# A nanobody against phosphohistidine phosphatase, side chain by side chain

We began with a 123-residue nanobody that had no reliably modeled position on its target, the 14 kDa phosphohistidine phosphatase of the pig, Sus scrofa. Every structure and binding outcome here was computed, and none came from an experiment.

The target: AAAADLAQIPDVDIDSDGVFKYVLIRVHAVSPPGTPAGESKEIVRGYKWAEYHADIYDKVSGEMQKKGIDCECLGGGRISHQSQDKKIHVYGYSMGYGRAQHSISTEKIKARYPDYSVTWADDGY

The starting nanobody: AVQLQASGGGFVQPGGSLRLSCAASGFDFSKTELGWFRQAPGKEREFVSAIFARDGRTYYADSVKGRFTISRDNSKNTVYLQMNSLRAEDTATYYCAADVGSKDDPYDDNIYWGQGTQVTVSS

This is the structural model for those sequences.
């Protein structure tokens, strides 16, 4: 079976402005039987169209399944993306998936937006 | 205004059962993710269970899987938590909570909690 190429999957895909739900997802390349486990990485996805964290996860995991990539939701929260001020804030949680480790999400976002002020908080529920 | 009123708590012996109810108003219940949290004295509030609106998917903390069942009745705007095989460590104030959706207001925290109901498990 063909191994999935994780390098083609963007680490971060989030909408450019507003406040929206996001999830942190572990994507995992499926390995042939009898071989070591395939590579994995964490990716950040957040979209204004999503009413629930599950809307995001279901869409992303469905796309990954078509490519032979397994997914695990590592939690969620919200992102405030203010492009005019070059600020992104990562906070909150998902009631169903739990709080994402926002520090991981923030490191990924900083790599994508190196000129931004990217902050995070572990407040509330 | 969002209102969430939890009820059904009480005193119960280990191994017993209770059913919690949470009546909700002030938001579109049929489209809202709902859940239960609990807080024991001196501890942080912790996740217990959640139920999604559209597909009815449910989630449980590992500590309650197999013992607790969350459900919802959209005709009554009510979410329930059936708690079976109760243990002393389940003693806590239980809160229902709602994630009231995708507001456009930046920095708005849309998670609302109701008044809690006390569950005490002791022999």
């Amino acid at each position: 079976a063909a191994a999935a190429d994780l390098a083609q999957i963007p680490d971060v895909d989030i909408d450019s402005d507003g406040v929206f739900k996001y999830v942190l997802i572990r994507v995992h390349a499926v390995s042939p039987p009898g071989t070591p486990a395939g590579e994995s990485k964490e990716i950040v996805r957040g979209y204004k169209w999503a009413e629930y964290h599950a809307d995001i996860y279901d869409k992303v995991s469905g796309e990954m399944q078509k490519k032979g990539i397994d997914c695990e939701c590592l939690g969620g929260g919200r992102i405030s993306h203010q492009s005019q001020d070059k600020k992104i804030h990562v906070y909150g949680y998902s009631m169903g998936y739990g709080r994402a480790q926002h520090s991981i999400s923030t490191e990924k976002i900083k790599a994508r937006y190196p000129d931004y002020s990217v902050t995070w908080a572990d407040d509330g529920y | 205004a969002v209102q969430l009123q939890a009820s059904g708590g009480g005193f119960v012996q280990p191994g017993g059962s209770l059913r919690l109810s949470c009546a909700a108003s002030g938001f579109d219940f049929s489209k809202t993710e709902l859940g239960w949290f609990r807080q024991a004295p001196g501890k942080e509030r912790e996740f217990v269970s959640a139920i999604f609106a559209r597909d009815g998917r449910t989630y449980y903390a590992d500590s309650v899987k197999g013992r607790f069942t969350i459900s919802r009745d959209n005709s009554k705007n009510t979410v329930y938590l059936q708690m079976n095989s109760l243990r002393a460590e389940d003693t806590a104030t239980y809160y229902c909570a709602a994630d009231v959706g995708s507001k456009d207001d930046p920095y708005d925290d849309n998670i609302y909690w109701g008044q809690g109901t006390q569950v005490t498990v002791s022999s």

Residues were numbered sequentially along each chain, not by an antibody scheme. All substitutions were in the binder, and each mutant was built on the best design so far, which I will call the template.

## The three CDR loops

We first had G101S+D109E, both in CDR3, and computed binding was essentially unaltered. With an added hydroxyl and a longer acid, the nanobody still had no settled position, and the starting design remained the template.

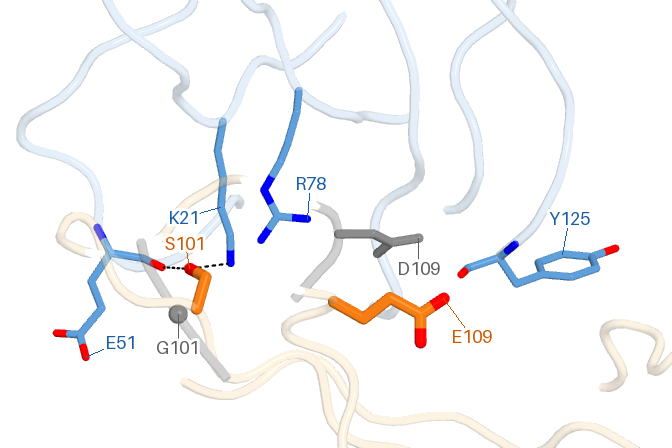
G101S+D109E near target Lys21, Glu51, Arg78 and Tyr125, with old side chains gray, new ones orange and target residues blue. Each close-up shows one of several predicted models, with close polar atoms joined by dashes; only those that persist from model to model count as bonds in the text.

The E33D+D99E mutant was compared with the template, and its predicted binding was about equivalent. Shortening an acid in CDR1 and lengthening one in CDR3 preserved the charge and left the placement unresolved.

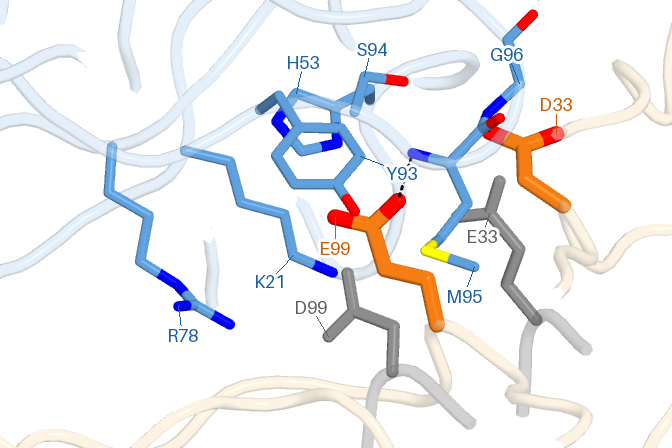
E33D+D99E with target Lys21, Arg78, Met95 and Gly96.

For E33D+F52W+V100P, the interface was predicted to bind much as before. This mutant combined the shorter CDR1 acid, a larger CDR2 ring and a stiffer CDR3 backbone, but gave no dependable contacts to interpret.

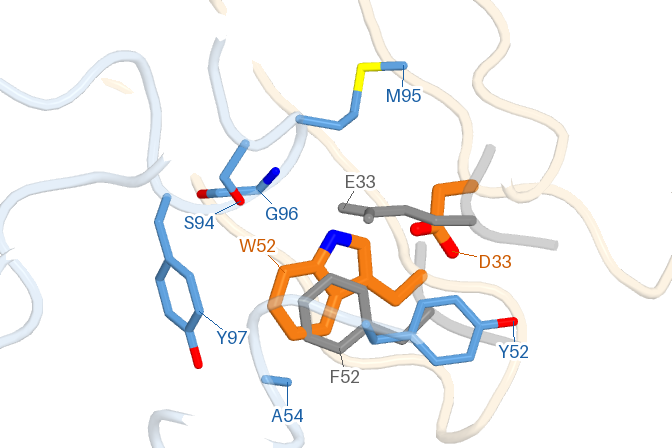
E33D and F52W with target Tyr52, Ala54, Met95 and Tyr97.

After D99E+S102T, predicted binding was reduced. Each CDR3 side chain gained just one carbon, and without a trustworthy pose the loss went unexplained.

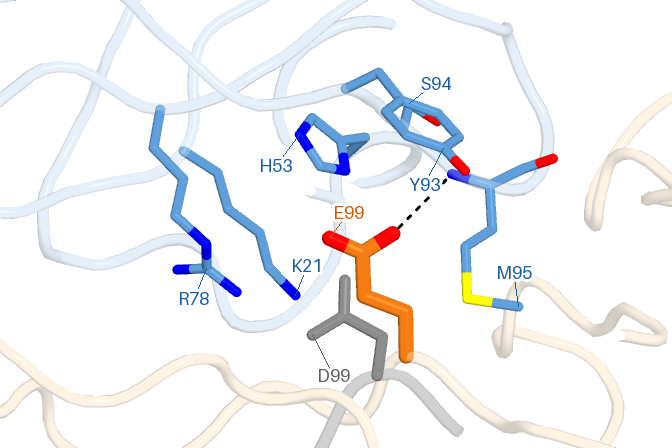
D99E with target Lys21, His53, Arg78 and Met95.

Modeling suggested that A97M+D108E left binding about where it was. Both CDR3 side chains grew, one hydrophobic and one acidic, and the docking stayed uncertain.

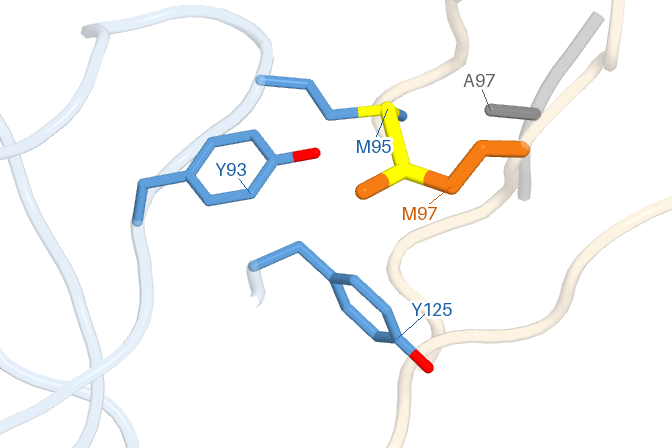
A97M with target Tyr93, Met95 and Tyr125.

Computed binding for R57H+Y59H was roughly unaltered. Histidines replaced a cation and a phenol in CDR2, and no defined interface emerged.

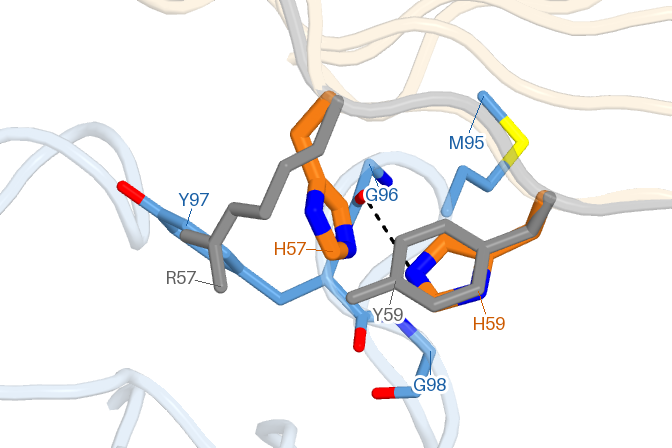
R57H+Y59H near target Met95, Gly96 and Tyr97, with the old binder laid onto the new pose.

Set against the template, R57H+G101E was predicted to bind worse. The pair shifted the binder toward negative charge and removed a flexible CDR3 glycine, but no reliable contacts showed whether either mattered.

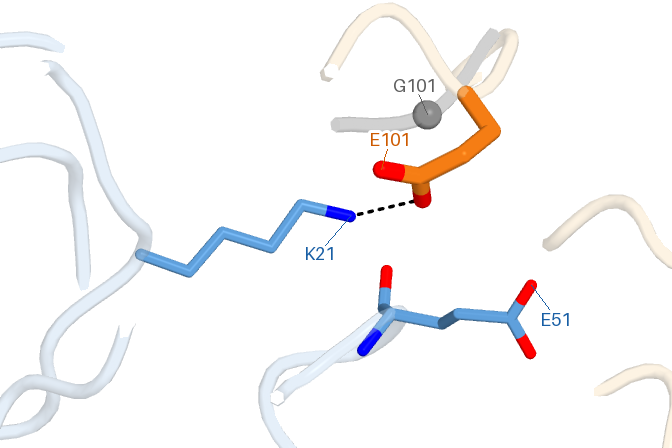
G101E with target Lys21 and Glu51.

## The flanks of CDR3 and the neighboring loops

For Y107L+N110W, the interface was expected to bind about the same. CDR3 lost one aromatic ring and gained another without settling on the target, so our template was still the starting design.

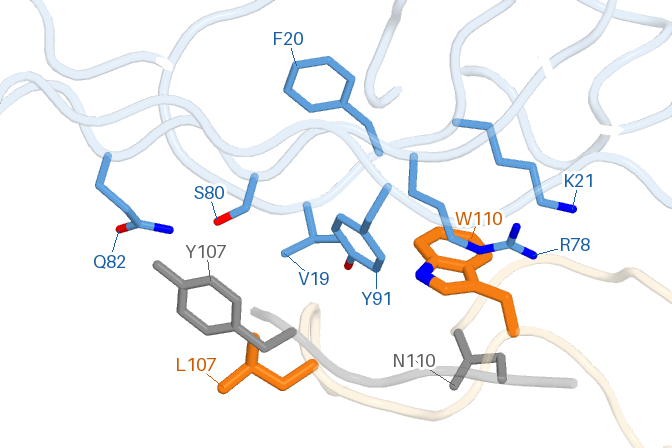
Y107L+N110W with target Val19, Lys21, Arg78 and Tyr91.

After E33D+Y107F+I111F, predicted binding improved, and this mutant became the template. Now we had a credible pose. The binder's Asp33 lay against target Met95 and Gly96 and hydrogen-bonded to the Gly96 backbone. Its Phe111 nestled among target Tyr93, Met95 and Tyr125, while Phe107 made no lasting contact. A phenyl ring plausibly suited that aromatic, sulfur-containing patch better than isoleucine, although the three substitutions could not be credited separately.

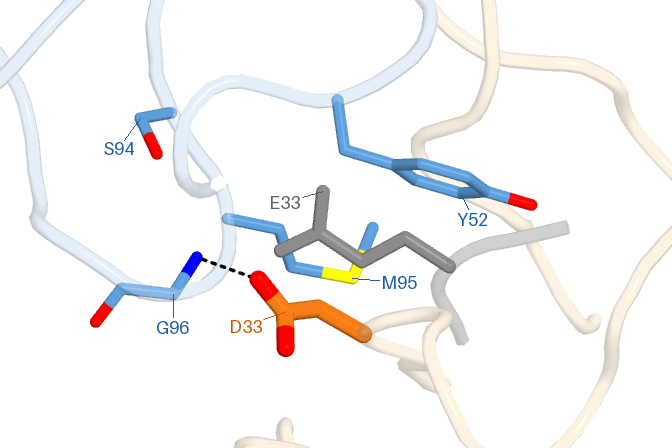
E33D with target Tyr52, Ser94, Met95 and Gly96.

The modeled complex suggested that F52W+D99E made little difference to binding, and the template stayed. In CDR2, Phe52 had rested on target Gly96 and Tyr97; tryptophan met Ala54 and Tyr97 and hydrogen-bonded to the Met95 backbone. The binder's Glu99 kept the salt bridge to target Lys21 and added one to Arg78, but gave up aspartate's contacts with Met95. The pose shifted, and gains may have canceled losses.

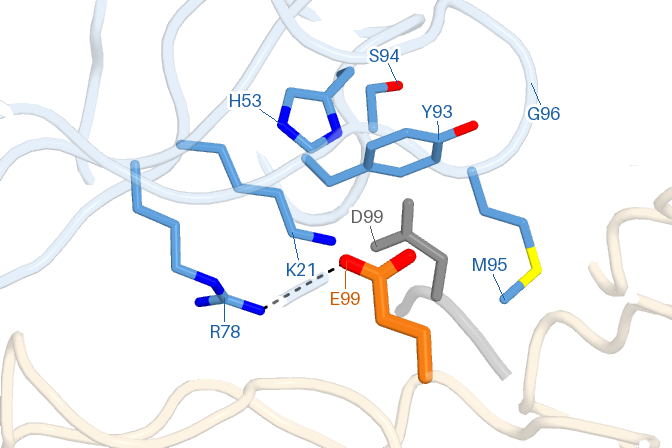
D99E with target Lys21, Arg78, Tyr93 and Met95.

For F52W+V100P, computed binding was again about unaltered, and the pair was not kept. Binder Trp52 reached target Ala54 and Tyr97. In CDR3, Val100 had leaned on target Glu51 and Tyr52, whereas proline made a backbone hydrogen bond to Arg78. As the pose moved, framework Phe37 met target Tyr93 and Met95, and binder Lys31 and Thr32 let go of target Tyr52, apparently another even exchange.

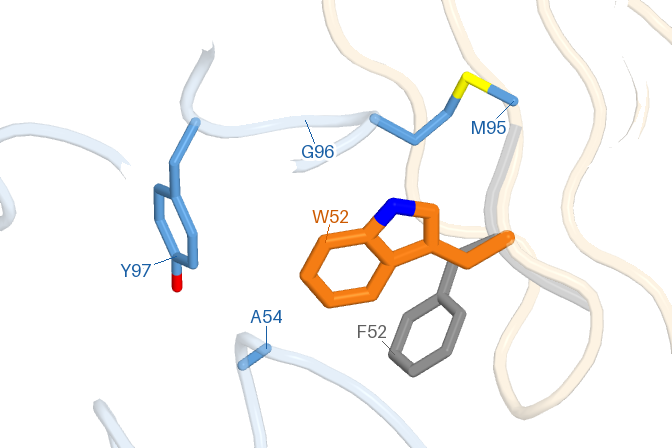
F52W near target Ala54, Met95, Gly96 and Tyr97, with the old binder laid onto the new pose.

Compared with the template, D99E+N110D was predicted to bind slightly worse and was set aside. The binder's Asn110 had hydrogen-bonded to target Arg78 and to the backbones of Tyr93 and Tyr125. An acid near arginine might sound attractive, yet the pose became uncertain. Aspartate lacks asparagine's side-chain hydrogen-bond donor, which may have mattered, as may the longer acid at position 99.

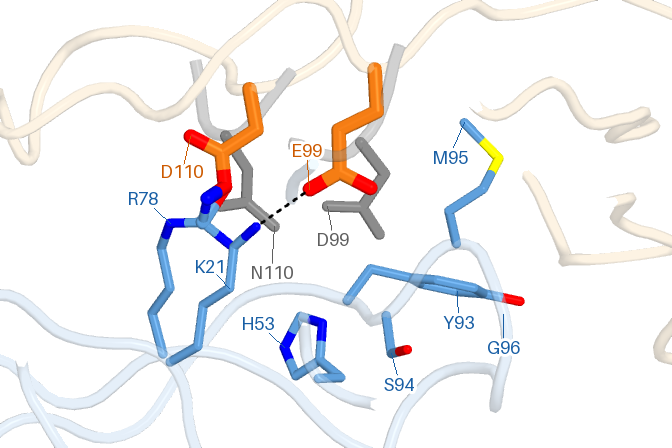
D99E+N110D with target Lys21, Arg78, Tyr93 and Met95.

For F52W+N110S, the interface was predicted to bind far better, and we had a new template. Binder Trp52 kept phenylalanine's contacts with target Gly96 and Tyr97, added Ala54, and hydrogen-bonded to the Met95 backbone, something a phenyl ring cannot do. Binder Ser110 gave up some of asparagine's bonds but stayed against target Arg78 and paired backbones with Tyr125. Framework Phe37 also met target Tyr93. Since earlier mutants carrying F52W had brought no gain, the smaller serine perhaps let the indole seat well, but N110S was never tried alone.

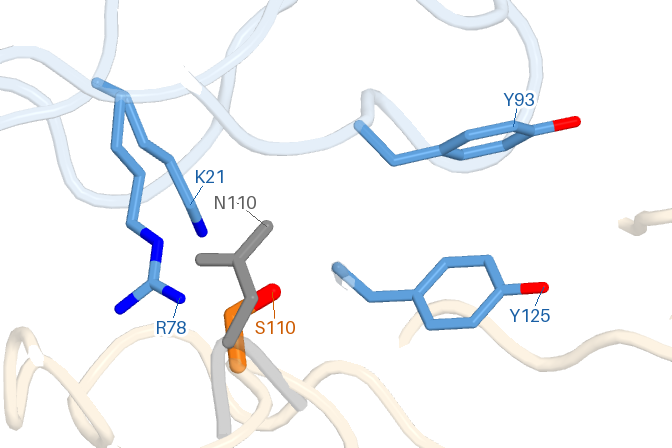
N110S with target Lys21, Arg78, Tyr93 and Tyr125.

## CDR1 and the length of CDR3

After L34M+G101W+D109V, predicted binding was greatly reduced, and the template held. In CDR1, methionine only grazed target Met95, as leucine had. Binder Trp101 spread across target Val19, Phe20, Lys21 and Arg78, where glycine had made scant contact, and position 109 moved its packing from target Tyr125 to Tyr91. Meanwhile, binder Trp52 lost target Gly96, and binder Arg54 lost target Ala54. The new bulk may have unseated CDR2, though other CDR2 contacts appeared, so the size of the loss was not fully explained.

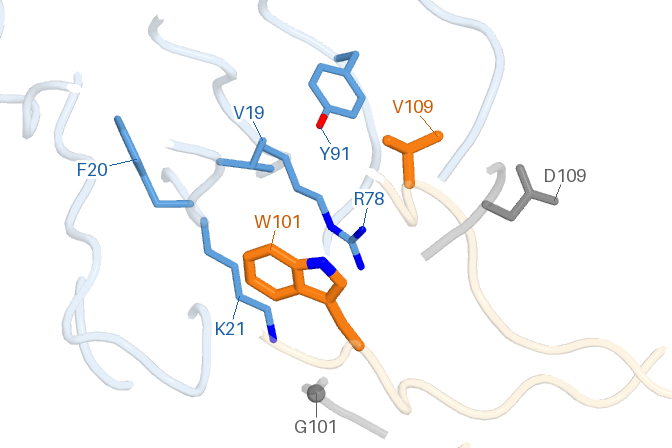
G101W and D109V near target Val19, Lys21, Arg78 and Tyr91, with the old binder laid onto the new pose.

The modeled complex suggested that V100W+P106Y loosened binding, so it was dropped. Binder Pro106 had touched target Val19; tyrosine instead reached Ser80 and His89, hydrogen-bonding to the latter. But binder Trp100 found no stable partner, and positions 99 and 100 both lost their backbone hydrogen bonds to target Tyr52. The new contacts seemingly did not repay the cost of accommodating two large rings.

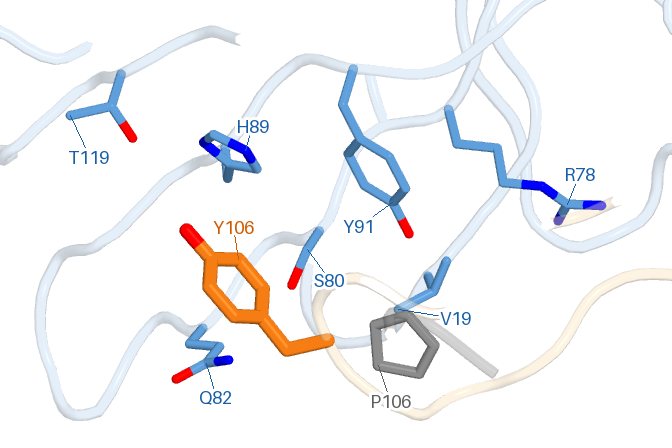
P106Y with target Val19, Ser80, His89 and Tyr91.

Computed binding for A97L+P106Y was far weaker, and the template was retained. Binder Ala97 had just brushed target Met95, and Pro106 had rested on target Val19; the mutant could no longer be placed reliably. Leucine may have crowded the base of CDR3, or losing proline may have relaxed the loop. Methionine at 97 had shown no penalty, but in a design with no defined pose to lose.

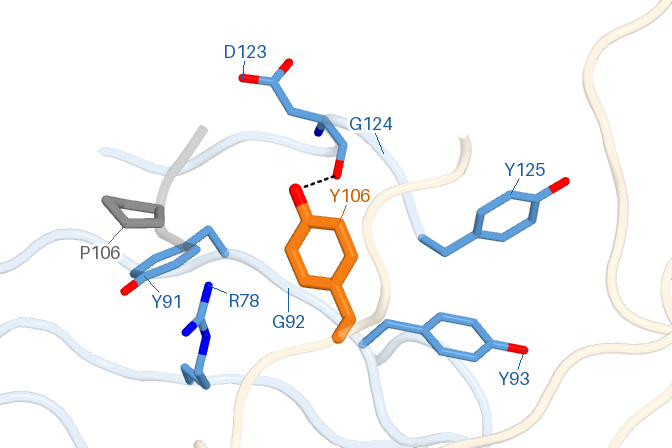
P106Y near target Arg78, Tyr91, Tyr93 and Tyr125, with the old binder laid onto the new pose.

Weighed against the template, K31R+D108G was predicted to bind better, and it took over. In CDR1, Arg31 kept lysine's backbone hydrogen bond to target Tyr52 and added a salt bridge to Glu51. In CDR3, Gly108 gave up aspartate's backbone bond to target Arg78 and merely skimmed Tyr91. Binder Phe107 now reached target His89, and Arg54 settled on target Tyr52 as binder Asp99 and Val100 released it. The new charge pair, a more pliable loop, or both could have supplied the gain.

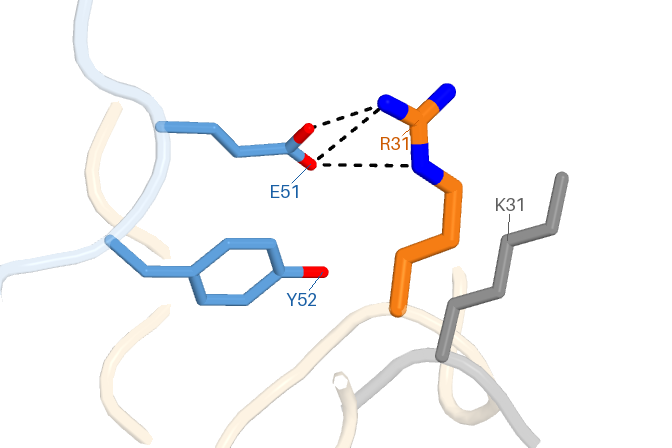
K31R with target Glu51 and Tyr52.

For G35L+D109V, the interface was predicted to bind far worse, and neither substitution was kept. Binder Gly35 had hardly reached target Met95, while Asp109 had hydrogen-bonded to the backbone of target Tyr125. The mutant had no dependable pose. Leucine possibly lacked room, and a valine side chain could not make that polar contact.

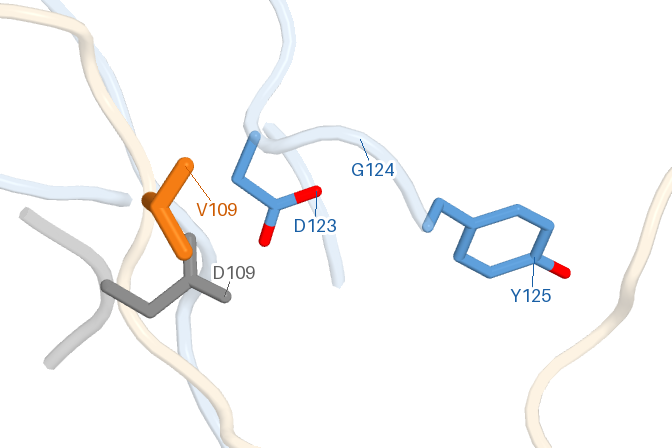
D109V with target Asp123, Gly124 and Tyr125.

After D99E+S110D+F111I, predicted binding fell sharply, leaving the template in place. Binder Asp99 had bridged target Lys21 and Arg78, Ser110 had hydrogen-bonded to target Arg78 and Tyr125, and Phe111 had covered target Tyr93, Met95 and Tyr125. With all three changed, the pose was no longer defined, probably because polar and hydrophobic anchors were disturbed together.

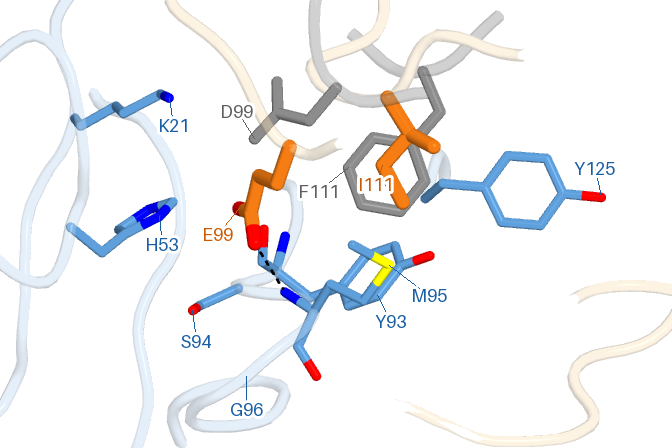
D99E and F111I with target Lys21, Tyr93, Met95 and Tyr125.

## The whole interface

The best design carried K31R+E33D+F52W+Y107F+D108G+N110S+I111F. It had a confidently modeled interface and was predicted to bind far better than the start.

Its sequence: AVQLQASGGGFVQPGGSLRLSCAASGFDFSRTDLGWFRQAPGKEREFVSAIWARDGRTYYADSVKGRFTISRDNSKNTVYLQMNSLRAEDTATYYCAADVGSKDDPFGDSFYWGQGTQVTVSS

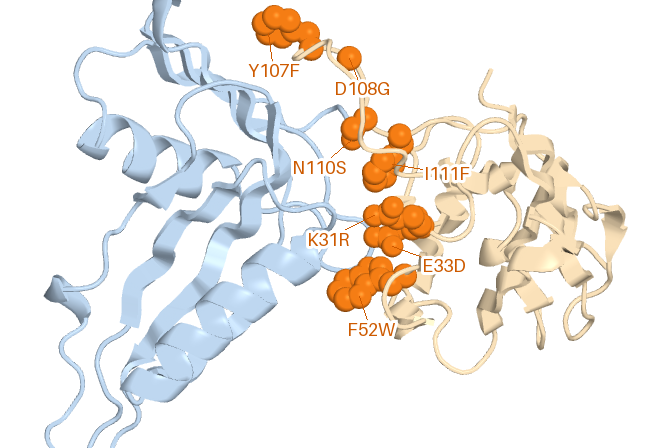
The final complex, with the target pale blue, the binder pale orange and side chains that differ from the start as orange spheres.

So what did this target want? The predictions favored aromatic rings around its Met95. On one side, binder Trp52 covered target Ala54, Gly96 and Tyr97 and bonded to the Met95 backbone. On the other, binder Phe111 and framework Phe37 met target Tyr93 and Tyr125, with framework Trp113 also against Tyr125.

Around that core, they favored matched charges: binder Asp99 against target Lys21 and Arg78, binder Arg31 against target Glu51, and binder Arg54 against target Asp55 and Asp58. Small binder residues completed the fit, with Asp33 on target Tyr52, Ser110 beside target Arg78, and both Asp109 and Ser110 holding the target's Tyr125 backbone.

The predictions disfavored mutants that added bulk at binder positions 35, 97, 100, 101 or 106 once a pose existed, or that placed valine at 109 or aspartate at 110. No mutant with glutamate at 99 came out ahead. Because substitutions always arrived together, these were preferences among combinations, and the favored ones joined aromatic packing and paired charges to a CDR3 whose small residues stayed small.